A nanobody against the CRISPR protein Csm2

The starting design is a nanobody modelled across helices and neighbouring loops of Csm2, a bacterial CRISPR system protein. All structures and effects on binding here are computed rather than measured, and reflect how favorably each predicted interface is judged.

Target sequence: MTVQLWKDRAGGVIDPELFSSTAEALARKVNQERLASRDKANKPTQLRKFFDEVTRYKGMTEASPEEFPSLLPYIKMLNAKAAYAAGRDLIGATFKEFINDSLKQVQDRKDFELFCAFFEAFLGYYKFCAEKEGSQPAASSQGNRREYVPNNRA

Starting nanobody: EVQLVESGGGVVQPGGSLRLSCAASGFTLNVYAMHWVRQAPGKGPEWVSSILVSSDLILYADSVKGRFTISRDNSKNTLYLQMNSLRPEDTALYYCARTKSFLELILFIRNLGSYSSQGTLVTVSS

This is the structural model for those sequences.
Amino acid sequence: MTVQLWKDRAGGVIDPELFSSTAEALARKVNQERLASRDKANKPTQLRKFFDEVTRYKGMTEASPEEFPSLLPYIKMLNAKAAYAAGRDLIGATFKEFINDSLKQVQDRKDFELFCAFFEAFLGYYKFCAEKEGSQPAASSQGNRREYVPNNRA
Amino acid sequence: EVQLVESGGGVVQPGGSLRLSCAASGFTLNVYAMHWVRQAPGKGPEWVSSILVSSDLILYADSVKGRFTISRDNSKNTLYLQMNSLRPEDTALYYCARTKSFLELILFIRNLGSYSSQGTLVTVSS
């Protein structure tokens, strides 16, 4: 699944669904891969480690905005960490591709800030997916037991 | 007490302009991401624009790009939405929101119909 951060980068335009349907769809697919791996890949704590790293760089760029060009190569080293984690079956293909494809779209601080915001939305939905995996069967719920965290254990 | 009070709505002709204000009290506006969300009659809520804290990253929905401008004035603790070239489809109740994350924004949007905030009504009619 390829996530496009910008609809029109020069104009500051994003898809209105980026932080909703897009983030949720990514979370559902990543969770499907976790369940298929019998909880060996894509553990919430494993994905959190990537987000913590992203958040650390975000804090550094906020403290010293002019240092972003110097930080960008290290931010893009998350690709290497994703490849290493995937080689050890700690993350699935969808999350690895998400990291890789997103970082290709990051050239400046605005791109990086948008990436950080999307990653946070994704993790929020993912936390709901992971916590709701034992939820009721899909056919019996139209409301609050099945909110925004669908379970595909069918 | 934390409050956000929207104002500046009204009735205008297509092609007209309005400036919406969102006066914040009980907190410092510039340490939050700030957003405009609207809900047209009989429609679901729609995100319009955001201004983020750290880099003044400004985001727009495609439907308003080039016509709307989000801004803030930290000395007045106020968020603005300048709306130009207004169209009938811009008719809606407009709400502002503060968040520390976009997940909070999504929850705000999904709960908008049950929220007690008044918003400010914009009507664009010929």

Residues are numbered sequentially along each chain, not by an antibody scheme. Binder W47, L57 and L59 cover a hydrophobic patch formed by target W6, I14 and L114, while binder Y60 makes backbone hydrogen bonds with target G12 and I14. Binder D62 and K65 form salt bridges with target K7 and D8, respectively, and binder S54 hydrogen-bonds to target E113. From the nanobody's long third binding loop, F102, L103 and I106 reach target F19, S20, A117 and G124. Every replacement below is in the binder, and each candidate is compared with the current lead, initially this design.

The first candidate combines S55Y, L59S and L103Q. S55 has no stable partner, L59 rests on target W6, I14 and L114, and L103 lies against target G124. The combination is predicted to be very harmful, and no reliable binding arrangement emerges. Making two contacting leucines polar probably sacrifices hydrophobic burial, though the three effects cannot be separated.

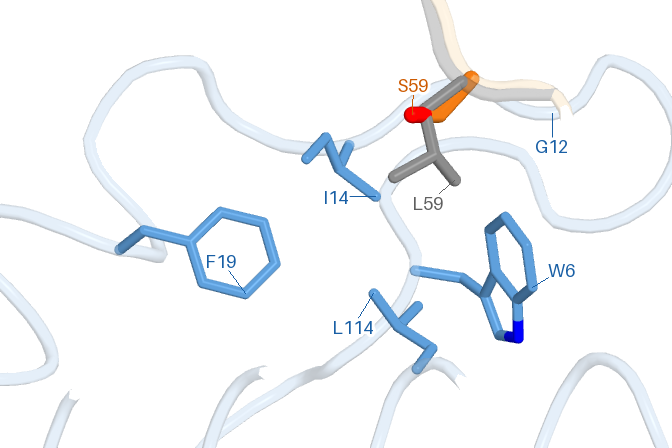
L59S, overlaid on the earlier pose near target W6, I14 and L114, with the old side chain gray, the new one orange and target residues blue. Here and below, any dashes link polar atoms that lie close in one sampled model; the discussion ignores those that don't recur across predictions.

The next candidate pairs L52Y, at a position without a lasting contact, with L59F, on the patch of target W6, I14 and L114. It is far inferior by the score and cannot be placed with confidence. Phenylalanine is still hydrophobic, so excess bulk at either position is a plausible cause.

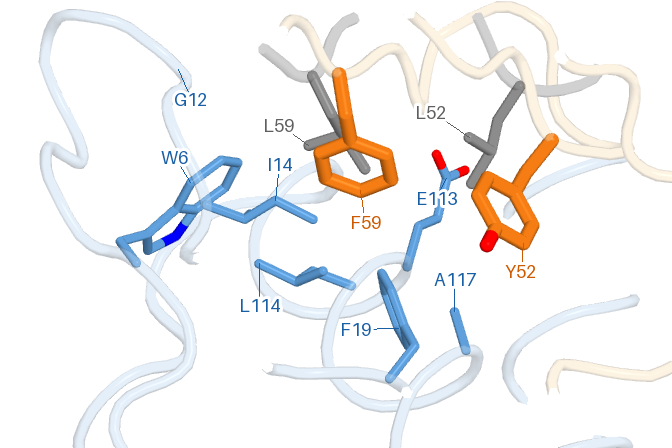
L59F and L52Y, with target W6, I14, E113 and L114.

F102Y adds a hydroxyl to the binder ring that lies against target F19 and A117. This is expected to reduce affinity sharply, and the nanobody's position becomes uncertain. The site may have neither room for the hydroxyl nor a partner to compensate for its removal from water.

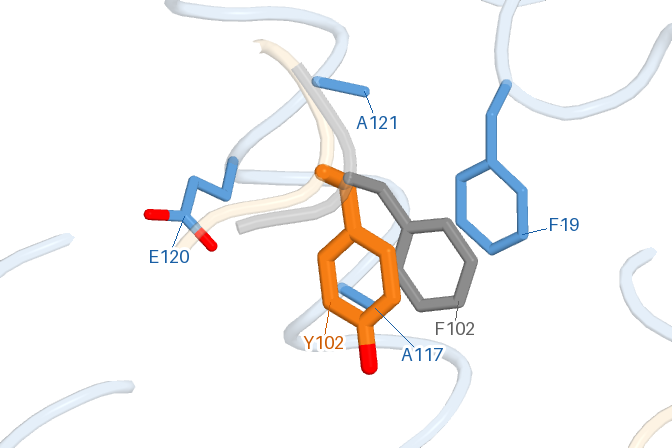
F102Y, overlaid on the earlier pose near target F19 and A117.

L59Q alone puts an amide in place of the leucine touching target W6, I14 and L114. It is predicted to be strongly harmful, leaving no dependable model of the complex. Glutamine is close to leucine in size, which suggests that this patch needs a nonpolar partner.

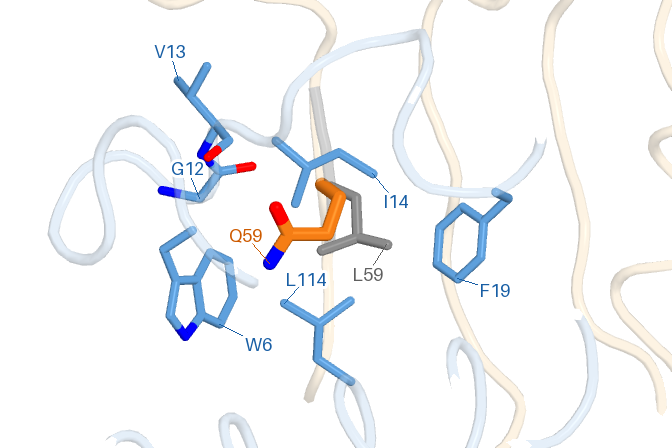
L59Q, overlaid on the earlier pose near target W6, I14 and L114.

S55G and L107I alter two residues that make no consistent contact with the target. The pair is predicted to be helpful, and both pass into the current lead. G55 remains unengaged, while I107 now meets target Y148. The gain could come from that contact or from glycine's greater backbone freedom.

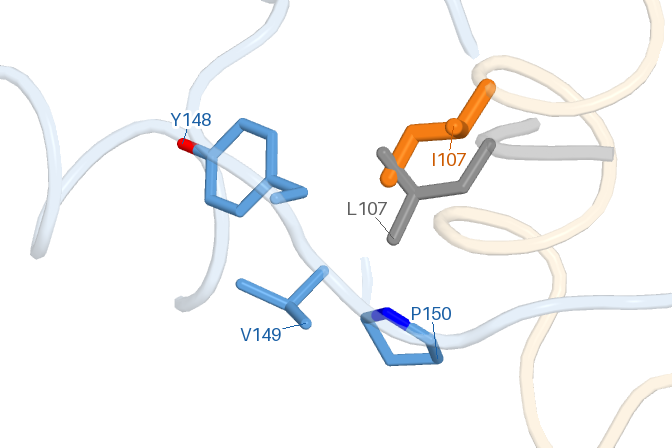
L107I, with target Y148, V149 and P150.

L57V and L59M reshape two nearby leucines, the first touching target W6, E113 and L114, the second target W6, I14 and L114. By the score, this candidate is far inferior. The nanobody moves, with V57 against target K110 and E113, M59 against target W6 and I14, and binder D56 newly resting on target R109. Neither replacement reaches target L114, suggesting that shape matters here as well as hydrophobicity.

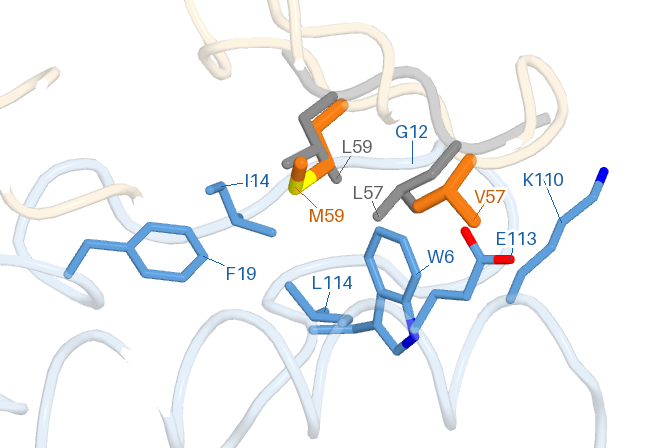
L57V and L59M, with target W6, I14, K110, E113 and L114.

Another candidate carries I58P, I106V and I107L. I58 only grazes target G12, I106 covers target F19 and S20, and I107 touches target Y148. The set is expected to reduce affinity. In a shifted arrangement, V106 keeps only target S20, L107 has no regular partner, and binder D56 loses a salt bridge to target R109. These losses may outweigh the new contacts of binder S54 with target E62 and E113, and the proline may also contribute.

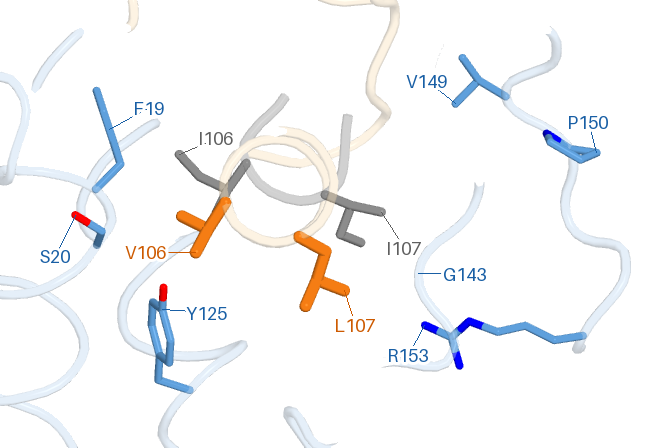
I106V and I107L, with target F19, S20, Y125 and V149.

L52T shortens a leucine now lying against target E113, and S101R lengthens a serine that just brushes target E120. Together they are predicted to be harmful. The binder repositions, T52 hydrogen-bonds to target E113, R101 lies along target E120, and binder L57 reaches target K110. These added contacts do not explain the decline.

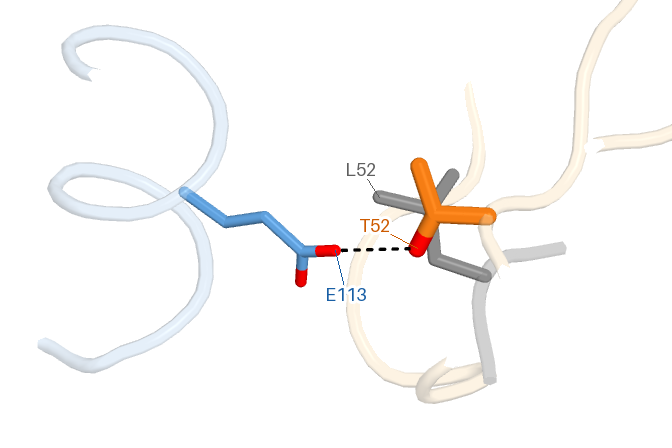
L52T, with target E113.

T99A and R110Q replace two binder residues with no persistent target partners. The candidate is much inferior by the score. Neither new side chain engages the target, but the nanobody shifts and its L103 leaves target G124. One or both original residues may support the shape of the third binding loop.

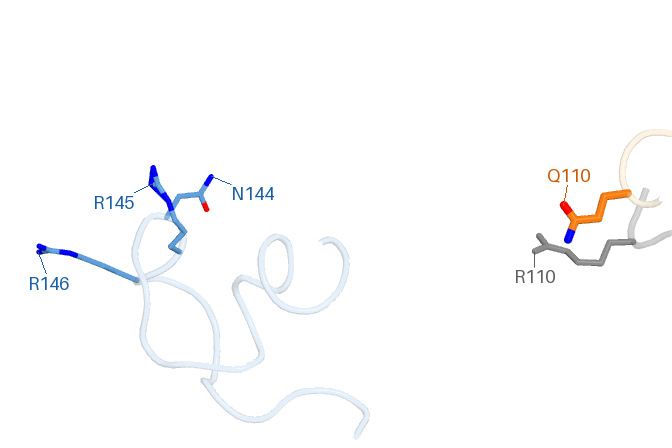
R110Q, with target N144, R145 and R146.

I58P now appears alone, at the residue that skims target G12. A large reduction in affinity is expected, and no trustworthy placement is found. Proline restricts the backbone and lacks an amide hydrogen, so it may distort the strand carrying binder L57, L59 and Y60. Why the earlier combination containing it suffers less is unclear.

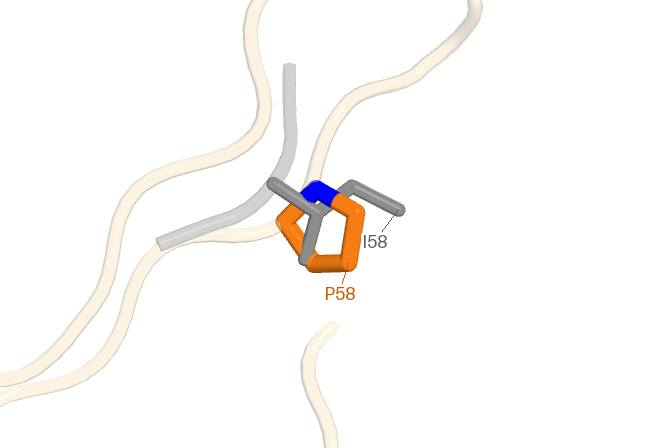
I58P, with no target residue near enough to be drawn.

L29R, G55S and I58R come together next. L29 and G55 have no settled contacts, and I58 is at the edge of target G12. This candidate is superior by the score and becomes the current lead. The restored S55 meets target E113, binder S54 hydrogen-bonds to target E62, and binder L57 exchanges target W6 for K110, although the salt bridge from binder D56 to target R109 is lost. Neither arginine makes a substantial contact, so the benefit may arise around the two serines, but no replacement can be credited alone.

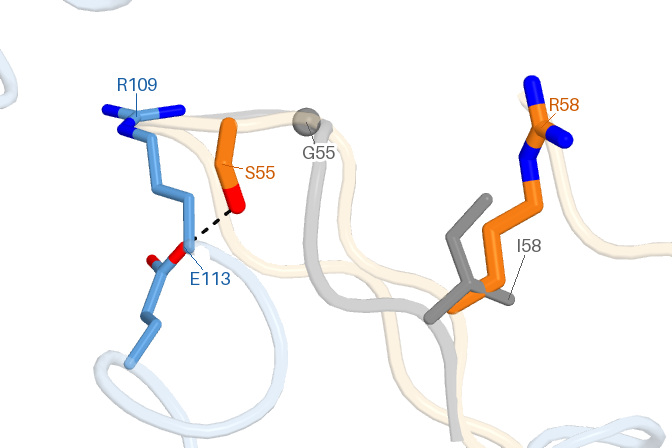
G55S and I58R near target R109 and E113, with the old binder overlaid on the new pose.

S101K and L103F change a serine that is presently unpartnered and a leucine now nestled against target A121, G124 and Y125. The pair is predicted to be very harmful. F103 retains only target G124, although binder K101 and F102 gain contacts with target E120, binder I106 reaches target Y125, and binder R110 forms a salt bridge with target E24. A rigid ring may fit this stretch of helix less closely than leucine, though lysine could share the blame.

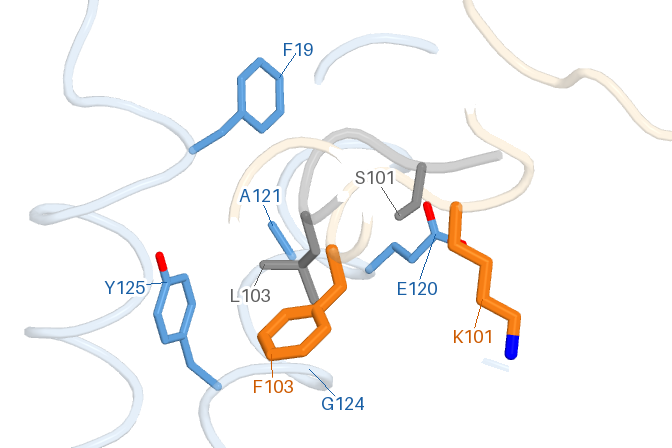
L103F and S101K, with target E120, A121, G124 and Y125.

Y32P replaces a tyrosine in the first binding loop that lightly touches target K58 and A117. It is expected to enhance affinity and joins the current lead. Proline makes no stable contact itself, but the nanobody resettles, gaining backbone hydrogen bonds from binder S54 to target R109 and from binder S55 to target E113. Binder L57 leaves target E113 and regains W6. The effect is probably indirect, with a smaller or stiffer residue letting the neighbouring loop sit better.

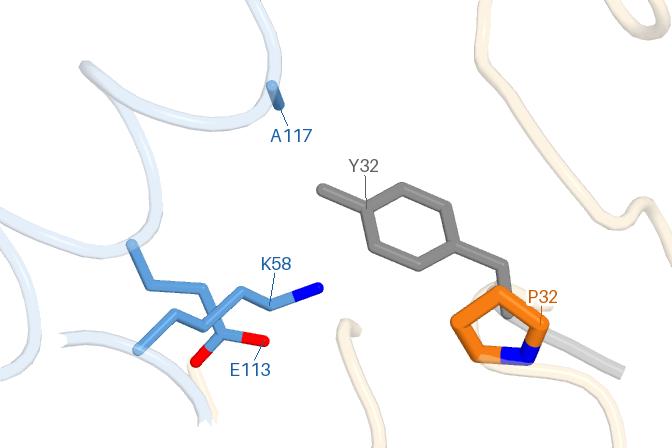
Y32P, with target K58, E113 and A117.

K100T removes a positive charge from a position with no regular target contact. It is predicted to be harmless, faring about as well as the current lead, and is not carried forward. The binder moves, but threonine also stays unengaged, suggesting that the interface depends little on this lysine.

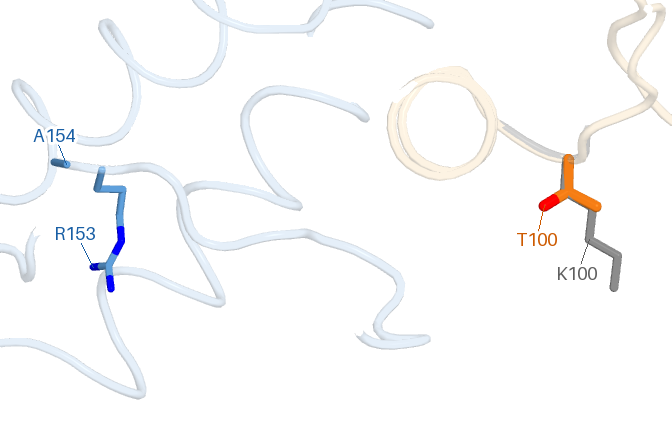
K100T, with target R153 and A154.

F102Y is tried on the current lead, where the phenylalanine still sits against target F19 and A117. It is again predicted to be strongly harmful. Y102 keeps target F19 but loses A117, and the displaced binder loses hydrogen bonds from its S54 and S55 to target R109 and E113. Accommodating the hydroxyl seems to disturb even distant parts of the interface.

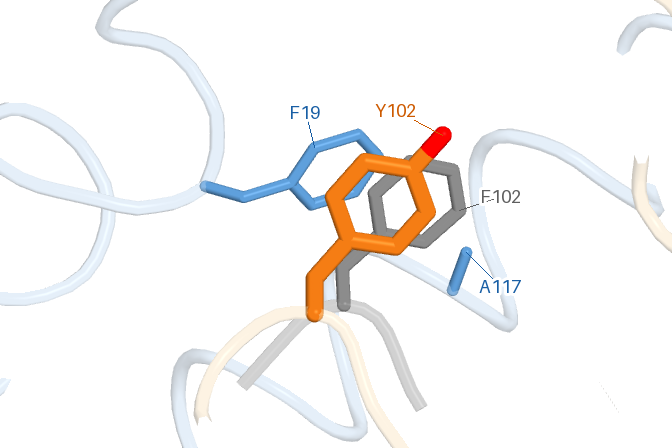
F102Y, with target F19 and A117.

A further candidate joins S55T, F102Y and I107V. S55 hydrogen-bonds to target E113, F102 touches target F19 and A117, and I107 now has no steady partner. Affinity is expected to be greatly reduced. T55 preserves the hydrogen bonds and adds contacts with target R109 and K110, while V107 stays free. As the nanobody shifts, its Y102, L57 and D62 lose target A117, L114 and V13, respectively. Given its effect alone, the tyrosine is the likeliest cause.

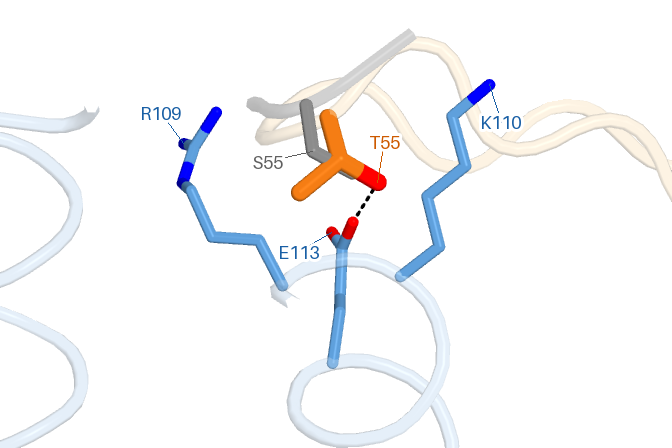
S55T, with target R109, K110 and E113.

I107L and R110W alter two residues of the binder's third loop, neither in sustained contact with the target. The candidate is inferior by the score. The binder changes position, with L107 just grazing target Y148 and W110 finding no partner. The contacts offer no clear explanation.

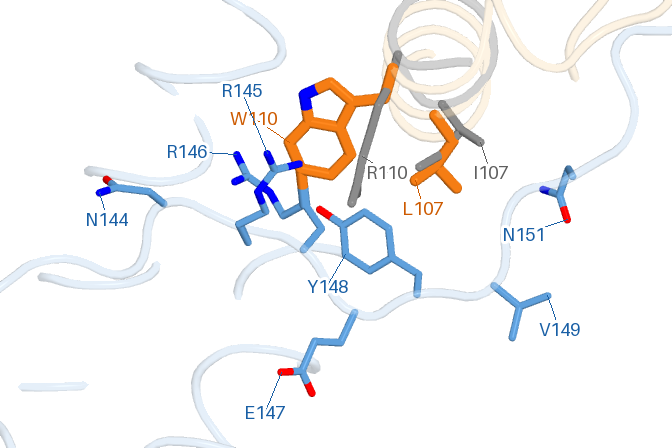
I107L and R110W, with target R145, R146 and Y148.

The best design overall is the lead established by Y32P. It differs from the start by L29R, Y32P, I58R and L107I, position 55 having returned to serine. It is far superior to the start by the score, and its interface is predicted with confidence.

Final nanobody: EVQLVESGGGVVQPGGSLRLSCAASGFTRNVPAMHWVRQAPGKGPEWVSSILVSSDLRLYADSVKGRFTISRDNSKNTLYLQMNSLRPEDTALYYCARTKSFLELIIFIRNLGSYSSQGTLVTVSS

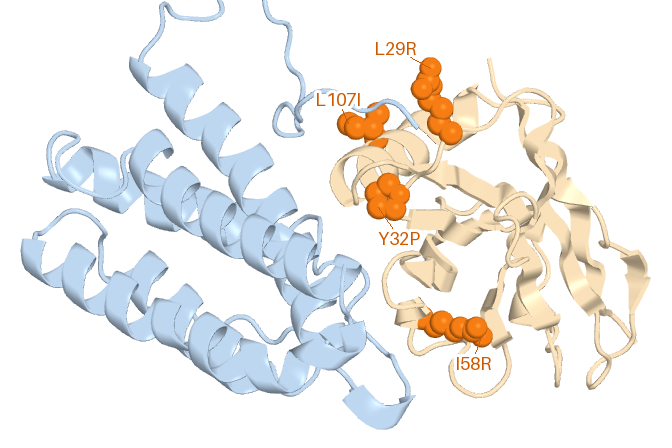
The whole final complex, with the target pale blue, the binder pale orange and side chains that differ from the start as orange spheres.

The predictions favor a binder that covers two hydrophobic areas of Csm2 with closely fitting side chains. At the first, binder W47 and leucines at 57 and 59 cover target W6, I14, P16 and L114. At the second, binder F102 meets target F19 and A117, binder L103 meets target A121, G124 and Y125, and binder I106 meets target F19 and S20. Single replacements support leucine at 59 and phenylalanine at 102, whereas the preferences at 57, 103 and 106 rest on combinations.

Around these areas, the favored design places small polar side chains at binder 54 and 55 to hydrogen-bond with target E62, R109 and E113, apparently assisted by proline at binder 32. It also keeps the backbone pairing of binder Y60 with target G12 and I14 and the salt bridge from binder K65 to target D8, though these residues, like binder W47, are never varied. The predictions argue against a polar residue at binder 59, tyrosine at 102 and proline at 58, and they give no assurance that extra contacts will compensate for disturbing the hydrophobic fit.